We started from a minibinder of 85 residues that lay with its second helix against the target, a DUF2089 domain-containing protein from a Bacillota bacterium. Every structure here was predicted, and every verdict on binding was computed from those models rather than measured.

The target's sequence was: MEQNWIKVLNEDDKELIRRFVLASGSLKDLAVYYNVTYPTIRGRIDRLIEKIKLSESNDDPYVAYIKSMALEGKITVESAKELIDVFRENKEV

The starting binder's sequence was: MSLIEMREAEAEELERDVDEAVDKRENGEVSDEEKFRQLVGYHLMRVNIFKFRLLDLDPKYRERIEALEKRAGKLERKLKKLLAQ

At one end of that helix, binder Gln38 hydrogen-bonded to target Thr37 and Thr40. The binder's Tyr42, Met45 and Ile49 followed a target helix from Pro39 to Glu50, while its Phe52 and Leu55 covered a patch formed by target Lys67, Leu71, Val77 and Lys81. Salt bridges joined binder Lys51, Arg53 and Asp56 to target Glu78, Glu50 and Lys67, respectively, and Glu69 on the binder's third helix paired with target Lys81.

The first mutant changed binder leucine 55 to glutamine, and the predicted verdict on binding was much worse than the starting design, our incumbent. Leu55 had rested against target Lys67, Val77 and Lys81. A lysine offers a long hydrocarbon stem beneath its charge, so this patch was probably too greasy for a polar amide.

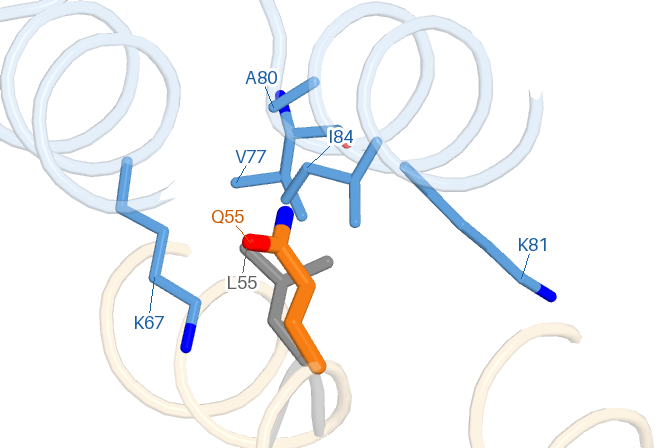
Leucine 55 to glutamine, overlaid on the earlier pose, with the old side chain gray, the new one orange, and target Lys67, Val77, Ala80, Lys81 and Ile84 blue. Here and below, any dashes link polar atoms that lie close in one sampled model; the text goes by what most predictions agree on, which may be fewer bonds.

Taken on its own, binder arginine 53 to aspartate appeared to disfavor predicted binding. Arg53 had lain against target Glu50 and formed a salt bridge with it, despite the target's positive Lys53 nearby. The mutant could not be placed reliably, but a short acid would presumably have traded that attraction for repulsion.

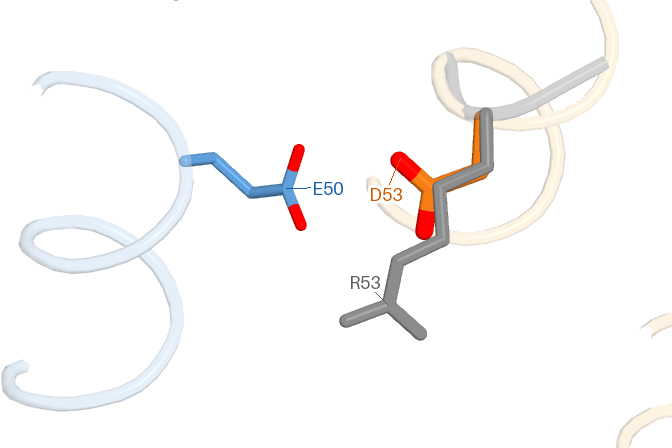
Arginine 53 to aspartate, beside target Glu50.

With binder asparagine 48 changed to lysine, modelled binding worsened. Asn48 had only grazed target Val77, and the mutant's position was uncertain, so the contacts did not explain the loss.

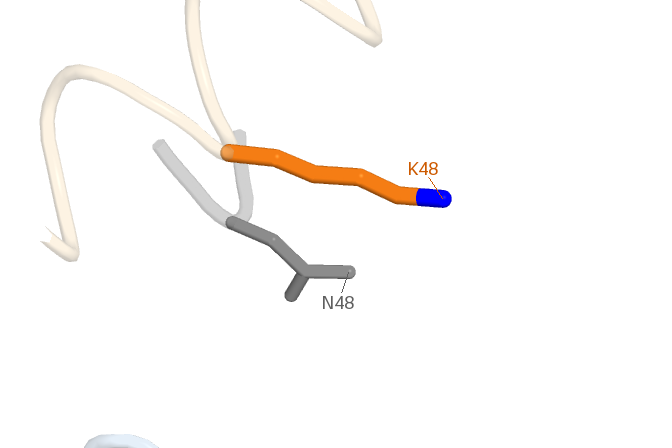
Asparagine 48 to lysine, with no target residue near enough to draw.

For binder phenylalanine 52 to glutamine, the computed verdict was a large loss. The ring had leaned on target Lys67 and Leu71, and without it no dependable complex emerged. As at position 55, the likely problem was a polar group facing a nonpolar surface.

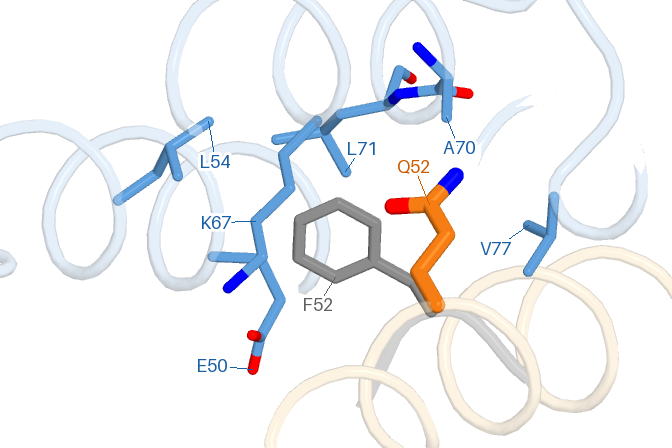
Phenylalanine 52 to glutamine, overlaid on the earlier pose, among target residues including Lys67, Ala70, Leu71 and Val77.

By itself, binder lysine 51 to aspartate appeared to count heavily against predicted binding. Lys51 had formed a salt bridge with target Glu78. The mutant's placement was unclear, but reversing the charge would have removed that pairing and probably set acid against acid.

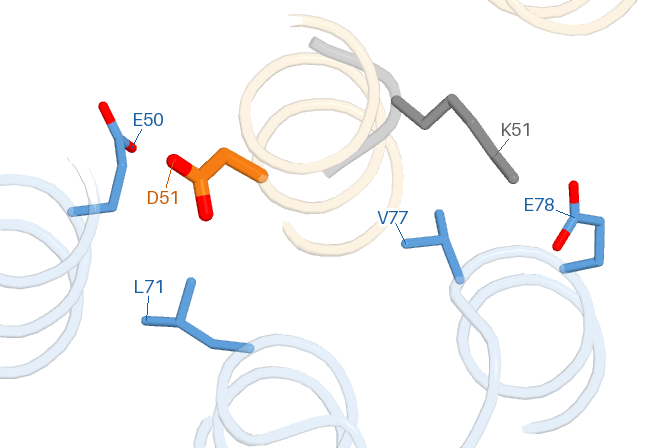
Lysine 51 to aspartate, overlaid on the earlier pose, with target Glu50, Leu71, Val77 and Glu78.

Predicted binding with binder aspartate 56 changed to tyrosine fell sharply. Asp56 had paired with target Lys67, although it also sat near the like charge of target Asp59. The mutant had no convincing fit; the lost salt bridge, the bulky ring, or both may have been responsible.

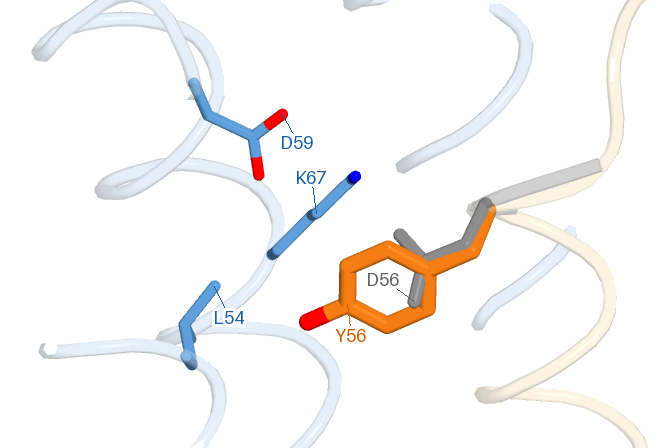
Aspartate 56 to tyrosine, with target Leu54, Asp59 and Lys67.

The modelled verdict on binder arginine 53 to leucine was much weaker binding. Leucine could in principle imitate the hydrocarbon stretch that arginine had laid against target Glu50, but it could not form the salt bridge. No reliable arrangement was found, suggesting that nonpolar contact alone was insufficient here.

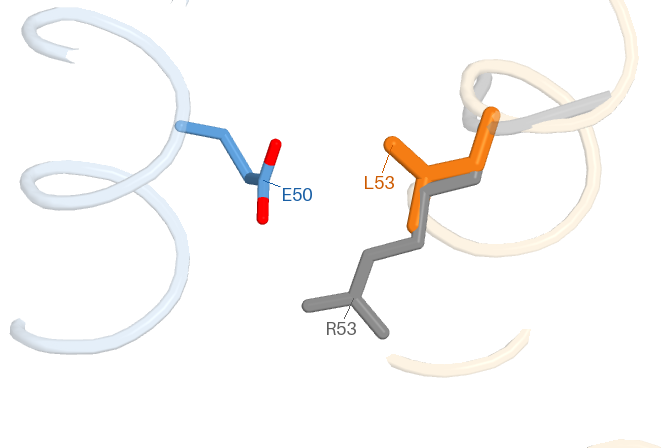
Arginine 53 to leucine, beside target Glu50.

Taken alone, binder lysine 35 to alanine appeared neutral for predicted binding. Neither side chain kept a steady contact with the target, so trimming the lysine probably removed little that mattered. The starting design remained the incumbent.

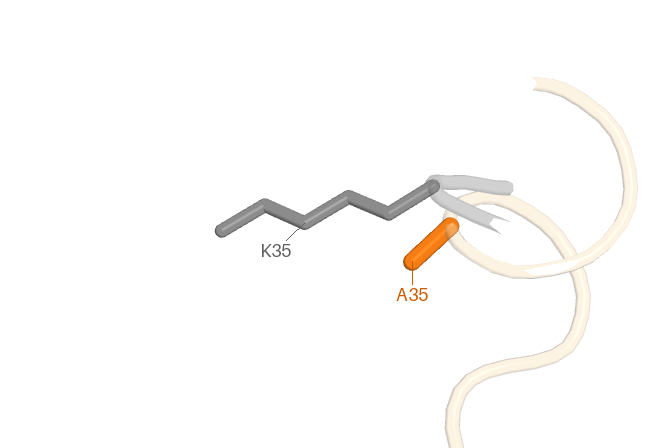
Lysine 35 to alanine, with no target residue within drawing distance.

Computed binding with binder glutamine 38 changed to threonine worsened. Gln38 had hydrogen-bonded to target Thr37, including its backbone, and to target Thr40. Threonine is polar too, but it was probably too short to reach those partners, though the mutant's model was too uncertain to show this.

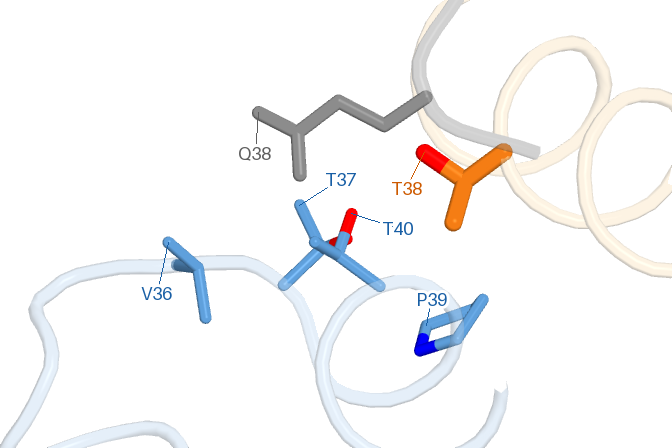
Glutamine 38 to threonine, with target Val36, Thr37, Pro39 and Thr40.

For binder arginine 53 to isoleucine, the predicted verdict was far worse, with no trustworthy placement. Like aspartate and leucine, isoleucine had no positive charge to offer target Glu50. The missing salt bridge was the simplest inference that covered all three substitutions.

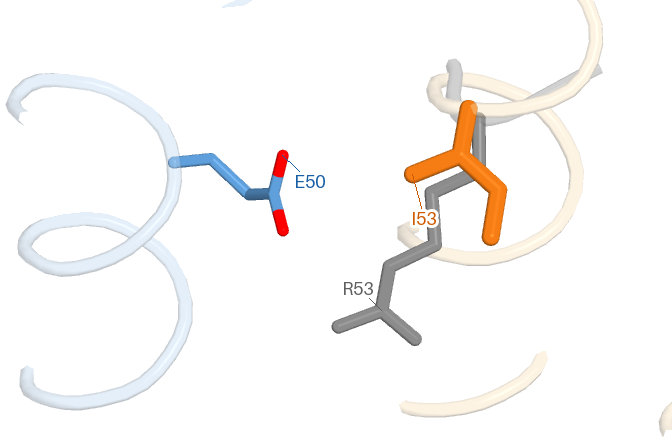
Arginine 53 to isoleucine, beside target Glu50.

On its own, binder aspartate 56 to glutamine appeared to disfavor modelled binding. A neutral amide would have eased any repulsion from target Asp59 while giving up the salt bridge to target Lys67. The complex was poorly defined, but the bridge seemed to be worth more than the relief.

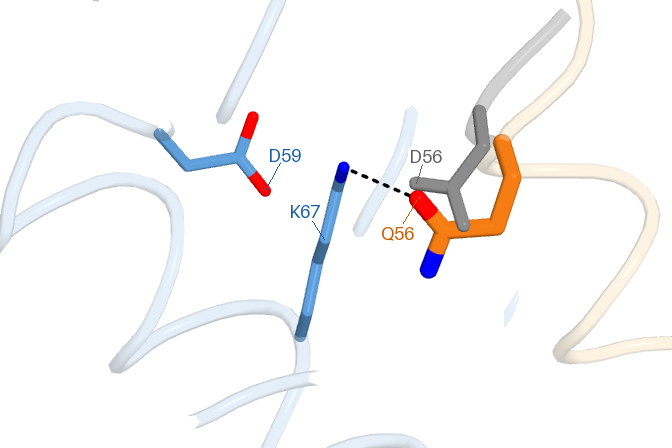
Aspartate 56 to glutamine, with target Asp59 and Lys67.

Predicted binding with binder phenylalanine 52 changed to leucine improved greatly. Leu52 kept the contacts with target Lys67 and Leu71 and also reached target Val77. Elsewhere, binder Leu39 met target Pro39, binder Met45 met target Asp46, and binder Asn48 gained a hydrogen bond to the backbone of target Ala70. In exchange, binder Leu55 left target Lys67, and binder Glu69 lost its bridge to target Lys81. Unlike glutamine, leucine kept the position nonpolar, and its smaller size may have let the helix settle more snugly. This mutant became the incumbent, and Leu52 was carried forward.

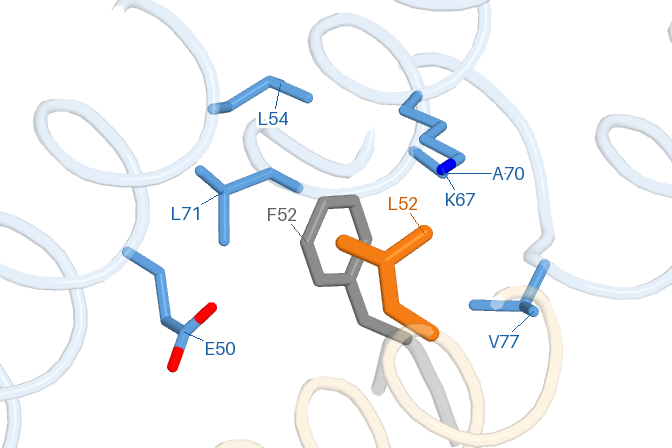
Phenylalanine 52 to leucine, among target residues including Lys67, Ala70, Leu71 and Val77.

The computed verdict on binder lysine 35 to valine was much worse than this new incumbent. Lys35 had merely brushed target Thr37, and alanine had been tolerated in the starting design, so contacts did not account for the result or the mutant's uncertain placement. Valine branches close to the backbone and suits helices less well than alanine, which may have mattered here.

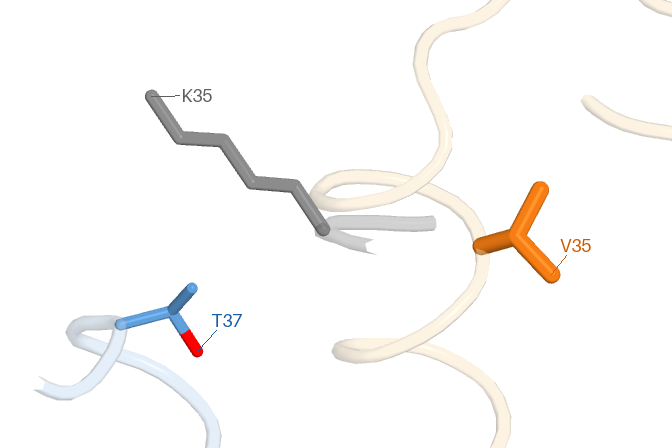
Lysine 35 to valine, overlaid on the earlier pose, beside target Thr37.

In isolation, binder isoleucine 49 to leucine appeared to weaken predicted binding. Ile49 had touched target Asp46, Glu50 and Leu71, whereas Leu49 no longer reached Leu71. The recently gained contacts of binder Leu39, Met45 and Asn48 disappeared as well. Since these side chains are isomers, shape was the likely cause.

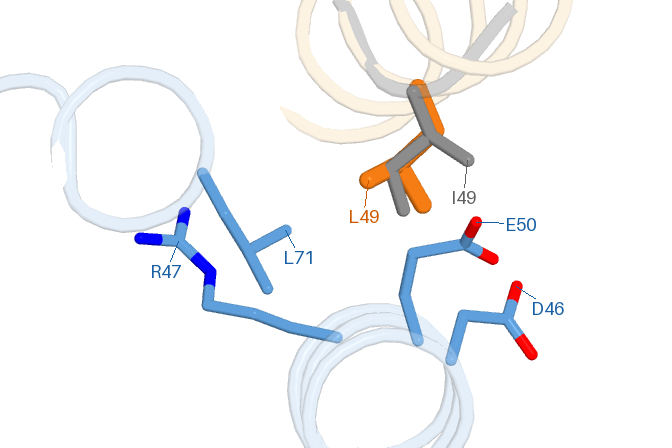
Isoleucine 49 to leucine, with target Asp46, Arg47, Glu50 and Leu71.

Modelled binding with binder glutamine 38 changed to leucine dropped steeply. The incumbent's amide had hydrogen-bonded to target Thr37 and Thr40, which a leucine side chain cannot do, and the mutant found no clear seat. Together with the threonine result, this suggested a need for both reach and polarity.

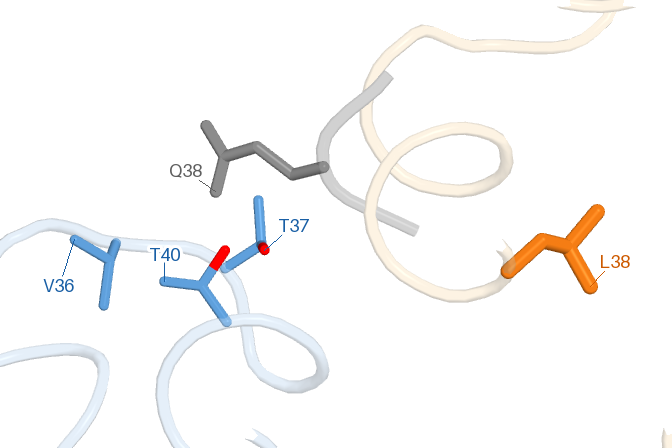
Glutamine 38 to leucine, overlaid on the earlier pose, with target Val36, Thr37 and Thr40.

Binder aspartate 56 to glutamine came up again, now alongside Leu52, and the predicted verdict was weaker binding. Gln56 only skimmed target Lys67, where the aspartate had formed a salt bridge. Binder Arg53 gained close contact with target Glu50, and the like-charge pairing with target Asp59 was gone, but these apparently did not repay the loss.

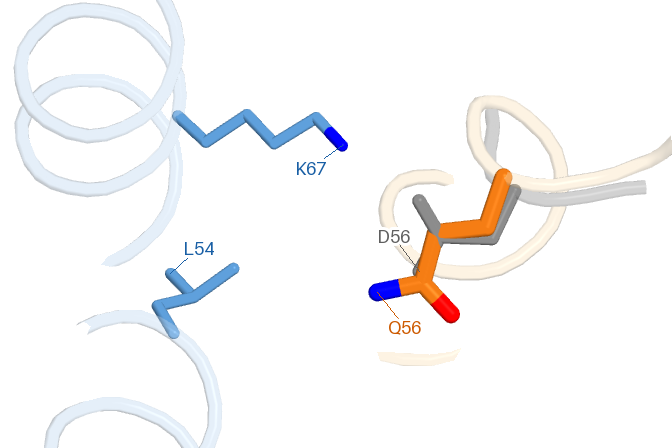
Aspartate 56 to glutamine, with target Leu54 and Lys67.

Taken by itself, binder asparagine 48 to tyrosine appeared to disfavor computed binding strongly. Tyr48 still hydrogen-bonded to the backbone of target Ala70, and it added packing against target Ala70 and Val77. However, binder Met45 lost target Asp46, and binder Leu52 lost target Lys67. Lysine had also fared worse here, so a larger side chain may have disturbed the seating of its neighbors.

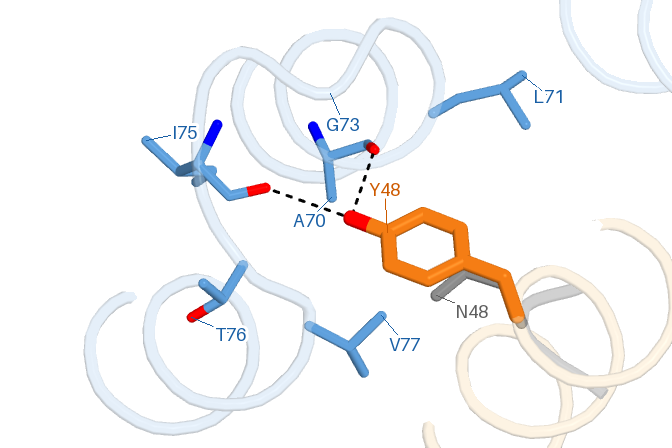
Asparagine 48 to tyrosine, among target residues including Ala70, Leu71 and Val77.

Predicted binding with binder methionine 45 changed to valine improved. Met45 had lain against target Gly43 and Asp46, while Val45 touched only Gly43, so added contact was not the explanation. Glycine lets a neighboring helix approach closely, and a compact side chain with less flexibility to lose may have suited that spot. Val45 was kept.

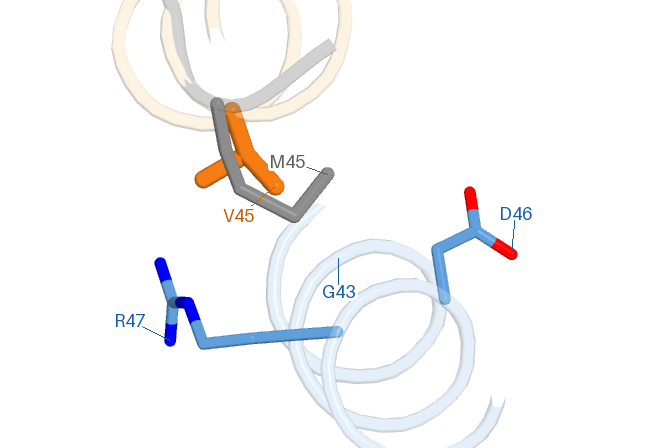
Methionine 45 to valine, with target Gly43, Asp46 and Arg47.

That left the best design overall, which combined phenylalanine 52 to leucine with methionine 45 to valine. Its interface was modelled with confidence, and it was predicted to bind far better than the start.

Its sequence was: MSLIEMREAEAEELERDVDEAVDKRENGEVSDEEKFRQLVGYHLVRVNIFKLRLLDLDPKYRERIEALEKRAGKLERKLKKLLAQ

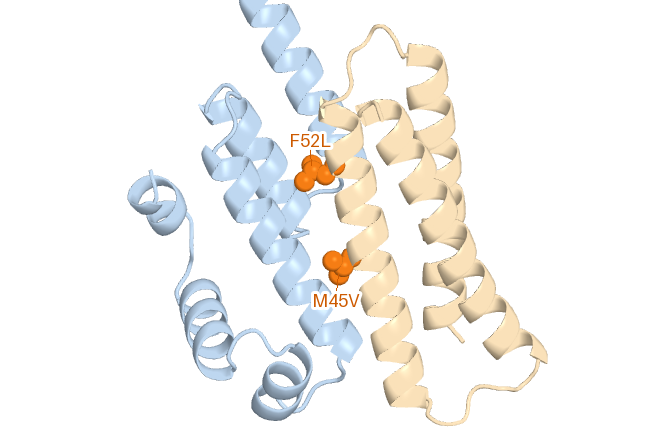
The whole final complex, with the target pale blue, the binder pale orange, and binder Val45 and Leu52 as orange spheres.

So what did this target want from a binder? The predictions favored a helix with a nonpolar face of modest bulk. That meant a compact valine at binder position 45 over target Gly43, isoleucine rather than leucine at 49 against target Asp46 and Glu50, leucine at 52 against target Lys67 and Leu71, and leucine at 55 against target Val77 and Lys81. Binder Leu39 and Tyr42 extended that face over target Pro39, although neither was varied.

Around this face, the predictions favored well-matched polar partners. Binder Gln38 reached target Thr37 and Thr40, and the small binder Asn48 bonded to the backbone of target Ala70. Positive side chains at binder positions 51 and 53 answered target Glu78 and Glu50, and an acid at binder position 56 answered target Lys67.

The things to avoid, as the models had it, were polar amides at binder positions 52 and 55, larger side chains at 48, a shorter or nonpolar residue at 38, valine at 35, and any substitution that removed or reversed the charge at 51, 53 or 56.